Interviewer: The target is antibiotic biosynthesis monooxygenase from an unclassified Herbaspirillum: MSSSSASSTSAVVFRVDKFVVPAASLDAFITRLRYVHAILVDLPGSVQRHILSQIGGDGEFNVVTFLEWADIDAMTAAVTHVQKRFAEDGFDPKKMVADLGIRADQGFYQKA

The starting nanobody, numbered sequentially along its chain, is: QVQLQESGGGSVQAGGSLRLSCVASGSASFFLRTDWYRQAPGKQRELVAGIFLDGSTNYGDFVKGRFTISRDNAKNTVYLQMDSLKPEDTAVYYCAASNDQWGFTDPAYWGHGTQVTVSS

In silico complex, binder last:
Amino acid sequence: MSSSSASSTSAVVFRVDKFVVPAASLDAFITRLRYVHAILVDLPGSVQRHILSQIGGDGEFNVVTFLEWADIDAMTAAVTHVQKRFAEDGFDPKKMVADLGIRADQGFYQKA
Amino acid sequence: QVQLQESGGGSVQAGGSLRLSCVASGSASFFLRTDWYRQAPGKQRELVAGIFLDGSTNYGDFVKGRFTISRDNAKNTVYLQMDSLKPEDTAVYYCAASNDQWGFTDPAYWGHGTQVTVSS
């Protein structure tokens, strides 16, 4: 039986975000993603980080980010940490995505 | 499907208090963030408050300590306690939920809204 959320936030969590990124926007977006992943590398519970570019297939998403977190608490703490950093930097991620013409499909998962 | 349902709206006099509730139902039990937004007639929606899974919170600048967002995970409910209400707080208040970790997009899930009316 899967653990309850109160006691079981210890299950490994995968965060998979998929993006449609116009060609003219790729360098700017990937640069921002690398900045974020550089922050994540030293955060507690960050297990894996990948920024993936499409090299084939019929899927519409040409950029995918893959993150593995030790548990949902680690993932959530990282989210708030990064968003706070963005606010401190005066960076507006929603404006950037709109200006660059990016669409996103975002979710988090556990092993089946 | 995820559904969000607001309640607790109504009419109060300036200086009064209201507590809004947002109950989530459906198959997904986890959101990275749940927010309250508001929209006054003729204005754009604006963030009132947000709460993350870890309990951390943020507030729109206009709130100035008057509102408090909180969560009860056992009831799958997020609350907005609104104190010291002003006529300017009159709006439809929306619950919204997001799995957007970096702030790239607007929330994917929205309730239908609950009216708050503050008379002077």

Designer: Structures and outcomes alike are computed, with each effect judged from a predicted interface and nothing measured in a lab.

Interviewer: What happens when the binder takes L to R at position 53, D to Y at 100, W to N at 102 and F to R at 104?

Designer: Predicted binding is greatly reduced, and no reliable pose emerges. Originally, binder L53 touches target I72 and binder D100 hydrogen-bonds to target Q106. Binder W102 rests against target V36, L40, V79 and V82, while binder F104 sits among target F19, F29, L33 and other nonpolar residues. Polar replacements probably suit those greasy patches poorly, though no substitution is isolated.

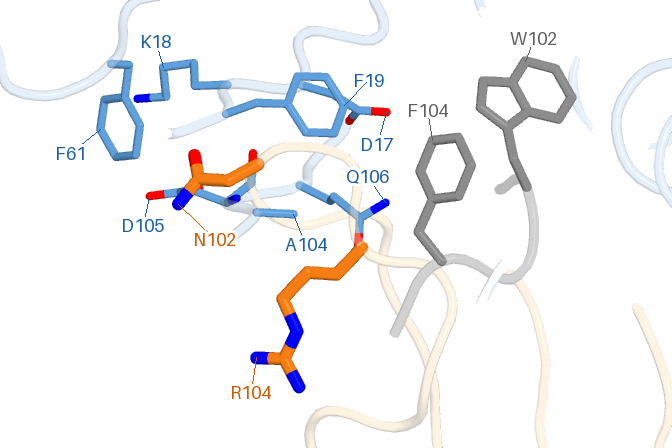
W to N at 102 and F to R at 104 are laid onto the starting pose, old side chains gray and new orange, with target residues including D17, F19 and Q106 blue. Dashes in these pictures mark polar contacts in a single prediction; some don't hold up in repeat predictions, and the text doesn't count them.

Interviewer: What about L to I at position 32 with T to K at 105?

Designer: The modelled interface deteriorates. Binder L32, in CDR1, normally touches target V79, and binder T105, in CDR3, hydrogen-bonds to target Q106. Either contact could suffer, but the new pose is too uncertain to tell.

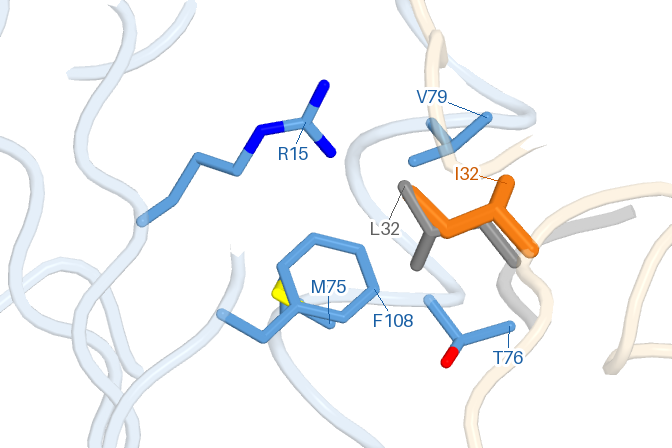
L to I at 32 is shown with target T76 and V79.

Interviewer: And D to K at position 100 alone?

Designer: That is expected to reduce affinity sharply, and the binder cannot be placed with confidence. Aspartate hydrogen-bonds to target Q106, with target R15 nearby, so a long, positive lysine plausibly has both unsuitable reach and unsuitable charge.

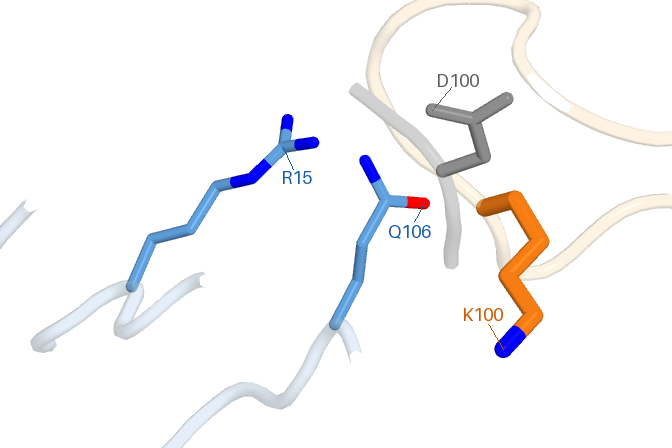
D to K at 100 is shown with target R15 and Q106.

Interviewer: How does L to R at position 32 fare with F to Y at 104?

Designer: It is far inferior by the score, with no dependable pose. Both original side chains meet nonpolar target surface, where a charge or a hydroxyl might be costly to bury. Their effects cannot be separated.

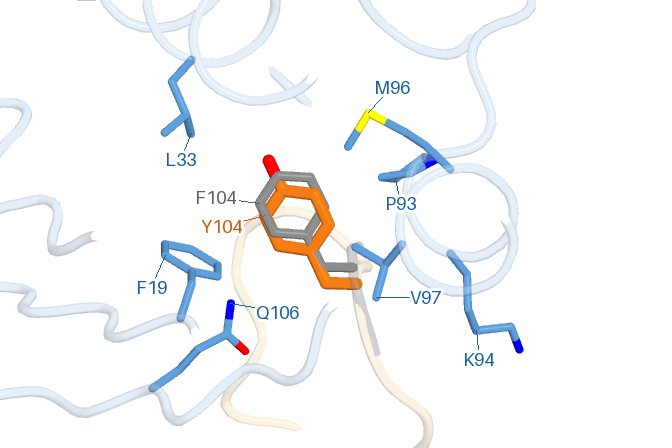
F to Y at 104 appears among target F19, L33, P93 and V97.

Interviewer: What of F to A at position 52 with D to E at 100?

Designer: This candidate is predicted to diminish binding greatly, and its pose is unresolved. Alanine removes the CDR2 ring lying against target T76 and V79. Glutamate keeps the charge but may overshoot target Q106. Either could be responsible.

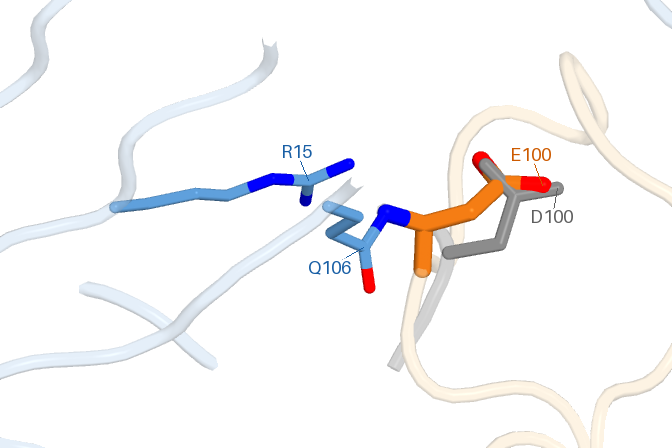
D to E at 100 appears beside target R15 and Q106.

Interviewer: What does D to S at position 54 do?

Designer: Predicted binding is improved, and this candidate replaces the start as the current lead. Both side chains lie against target T76, so the contacts do not explain the gain. Shedding a negative charge near target D73 is one possibility.

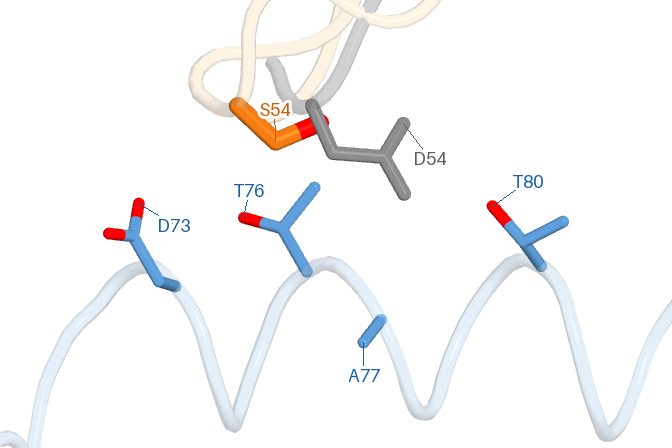
D to S at 54 is shown with target D73, T76 and A77.

Interviewer: Suppose it takes F to M at position 30, F to Y at 52, G to R at 103 and D to P at 106?

Designer: The modelled interface deteriorates severely, leaving no trustworthy pose. In the current lead, target K94 forms a backbone hydrogen bond with binder G103 and a salt bridge with binder D106. Proline cannot keep that bridge, and replacing glycine may strain the loop. Binder F30 and F52 also touch the target, so the cause stays open.

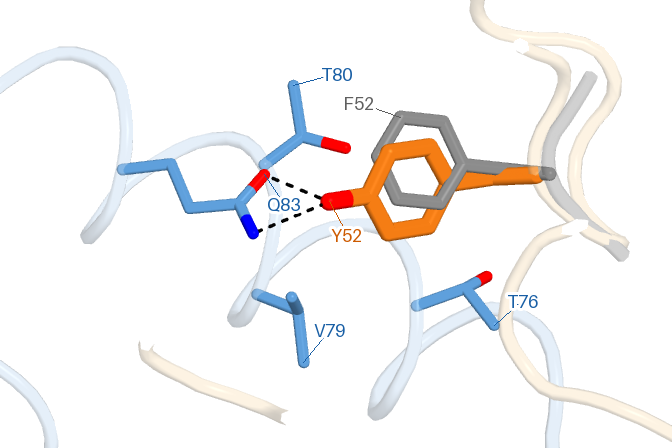
F to Y at 52 is shown with target T76, V79 and T80.

Interviewer: And F to L at position 30 with S to N at 54?

Designer: The pair is expected to enhance affinity, and both carry forward. Binder L30 keeps the contact with target F108 but gives up target I72. Binder N54, still uncharged, stays against target T76, which binder L32 now also reaches. The loops may settle better, but neither substitution can be credited alone.

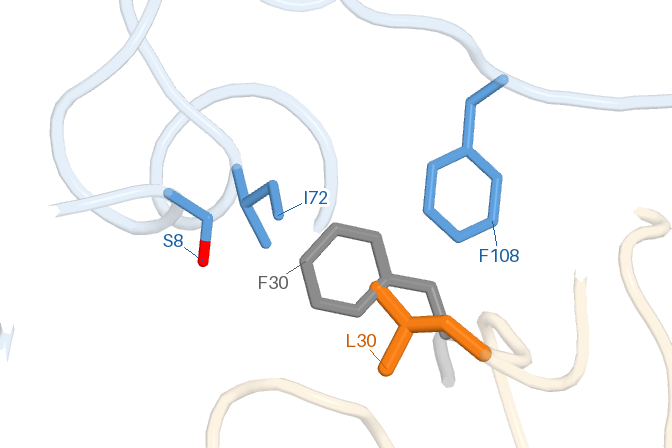
F to L at 30 appears with target I72 and F108.

Interviewer: What follows from F to L at position 52 and F to W at 104?

Designer: The modelled interface improves, making this the current lead. Binder L52 touches target T76 and V79, where phenylalanine touches T76 and T80. Binder W104 retains target F19, F29, P93 and V97, loses M96, and adds R32 and F91. Its larger ring may fill that pocket better, though the substitutions come together. Binder Q101 also trades hydrogen bonds with target D17 and Q83 for one to the target M75 backbone.

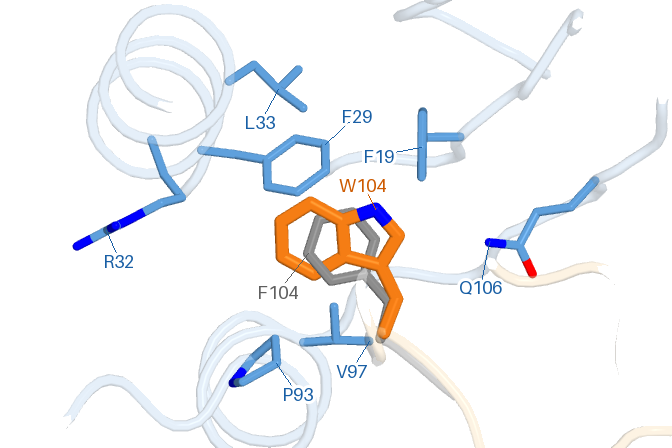
F to W at 104 is shown among target F19, F29, R32 and P93.

Interviewer: How about F to M at position 31?

Designer: Predicted binding is essentially unchanged, so the current lead stays. Binder F31 only grazes target F108, and methionine makes no lasting contact, so there seems little to lose. The hydrogen bond from binder T105 to target Q106 disappears without evident cost.

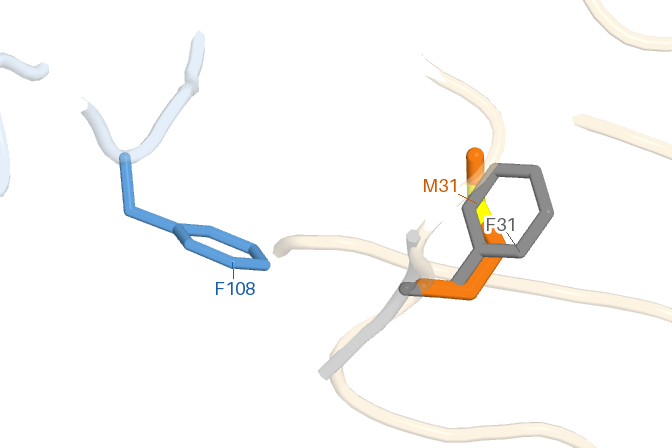
F to M at 31 is shown with target F108.

Interviewer: And D to G at position 100?

Designer: It is inferior by the score. Glycine loses the hydrogen bond to target Q106 and merely brushes it and R15. Neighbouring contacts shift too, with binder N99 leaving target F108 and binder Q101 leaving target V79. Aspartate may therefore both grip the target and help position CDR3.

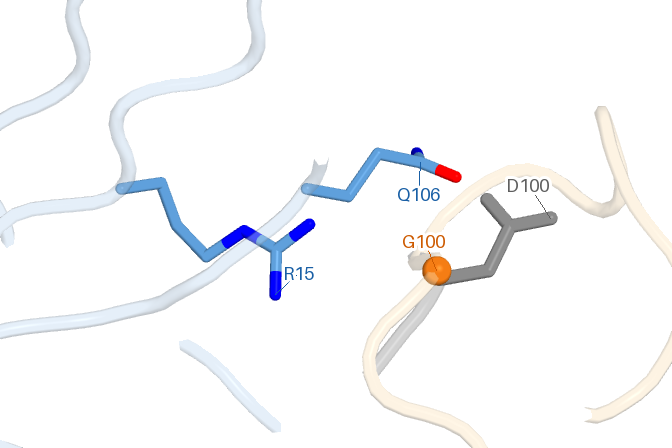
D to G at 100 appears with target R15 and Q106.

Interviewer: What if F to M at position 31 comes with T to A at 57?

Designer: The candidate is about level by the score, and neither substitution is kept. Methionine again drops a faint touch on target F108, while position 57 has no stable target contact with either side chain.

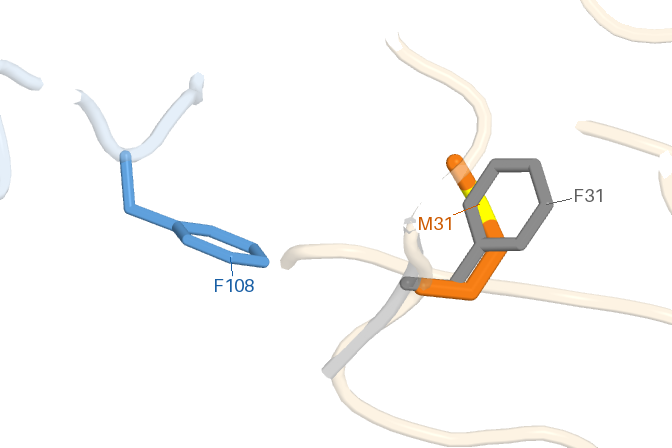
F to M at 31 appears beside target F108.

Interviewer: What does L to G at position 32 bring?

Designer: Predicted binding is greatly reduced. Leucine lies against target T76 and V79, whereas glycine only skims target F108. Binder F31 takes over from L30 against that residue, and binder Q101 loses hydrogen bonds to target R15 and M75. The leucine seems to brace both loops against the target helix.

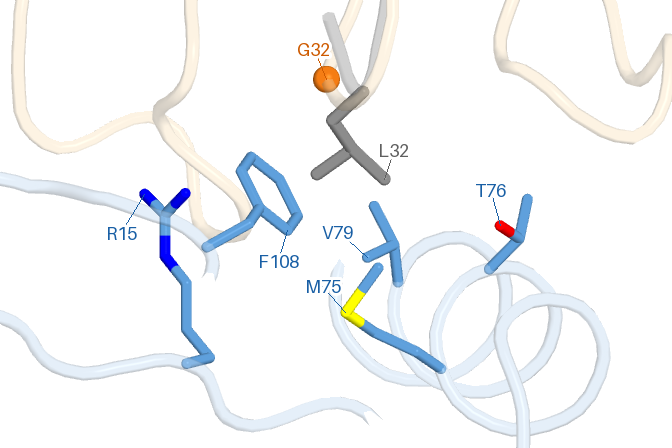
L to G at 32 is shown with target T76, V79 and F108.

Interviewer: And T to A at position 57 with T to S at 105?

Designer: Expected affinity is about the same, and the current lead stands. Position 57 still makes no stable contact. Serine replaces the hydrogen bond to target Q106 with light touches on target A104 and Q106, again suggesting that bond is dispensable.

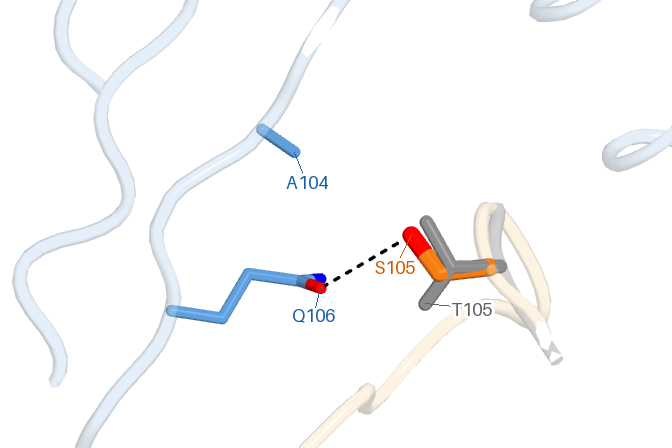
T to S at 105 is shown with target A104 and Q106.

Interviewer: What about F to M at position 31, T to M at 34, T to S at 105 and P to K at 107?

Designer: Together they are predicted to boost binding, and all enter the current lead. Their own contacts do not explain it: positions 34 and 107 have no persistent ones before or after, and binder M31 and S105 touch only lightly. Elsewhere, binder W102 gains target L67 and a hydrogen bond to the target A78 backbone, and binder Q101 regains its bond to target Q83, although some other contacts lapse. The combination may reshape CDR3 indirectly.

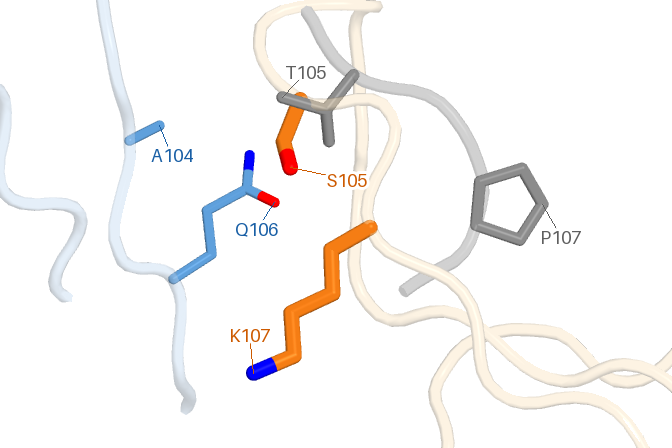
T to S at 105 and P to K at 107 appear with target A104 and Q106.

Interviewer: And L to I at position 53, N to D at 54, W to F at 104 and S to T at 105?

Designer: These are expected to reduce affinity and are not kept. Binder I53 adds target T76 to its contacts, D54 still touches that residue, and binder T105 only grazes target Q106. Binder F104 gains target V97 but loses F19, R32 and F86, while binder W102 loses target L67. A smaller ring and a restored charge at 54 are plausible causes, neither isolated here.

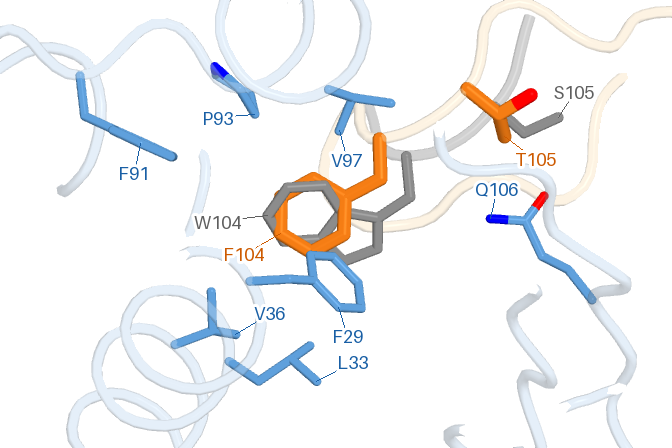
W to F at 104 and S to T at 105 appear with target F29, F91, P93 and Q106.

Interviewer: Which design comes out best?

Designer: The current lead, far superior to the start by the score, carries L30, M31, M34, L52, N54, W104, S105 and K107 and has a confidently predicted interface: QVQLQESGGGSVQAGGSLRLSCVASGSASLMLRMDWYRQAPGKQRELVAGILLNGSTNYGDFVKGRFTISRDNAKNTVYLQMDSLKPEDTAVYYCAASNDQWGWSDKAYWGHGTQVTVSS

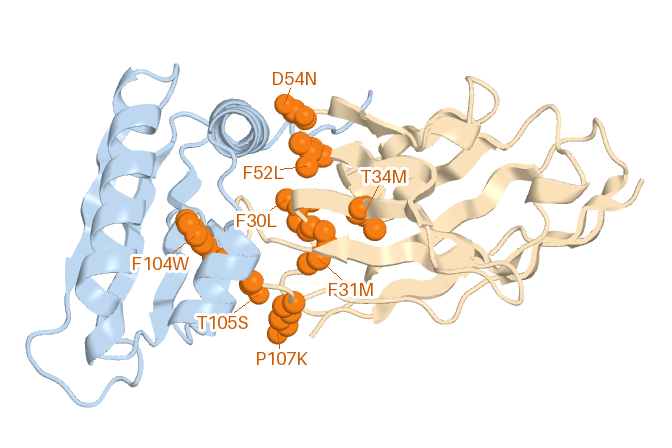
The final complex shows the target in pale blue and the binder in pale orange, with side chains changed from the start as orange spheres.

Interviewer: What does this target want from a binder?

Designer: The predictions favor large aromatics in CDR3: binder W102 against target V36, L40 and V79, and binder W104 among target F19, F29 and F91. Polar contacts surround them, with binder N99 and Q101 bonding to target R15, binder D100 to target Q106, and binder D106 pairing with target K94. Binder leucines at 30, 32, 52 and 53 cover target I72, T76, V79 and F108, and a neutral polar residue is favored at 54.

The clearest things to avoid are glycine at binder position 32 and lysine or glycine at 100. Polar or charged replacements at 102 and 104, and disturbing the contacts with target K94, also look unfavorable, though that evidence comes only from combined substitutions.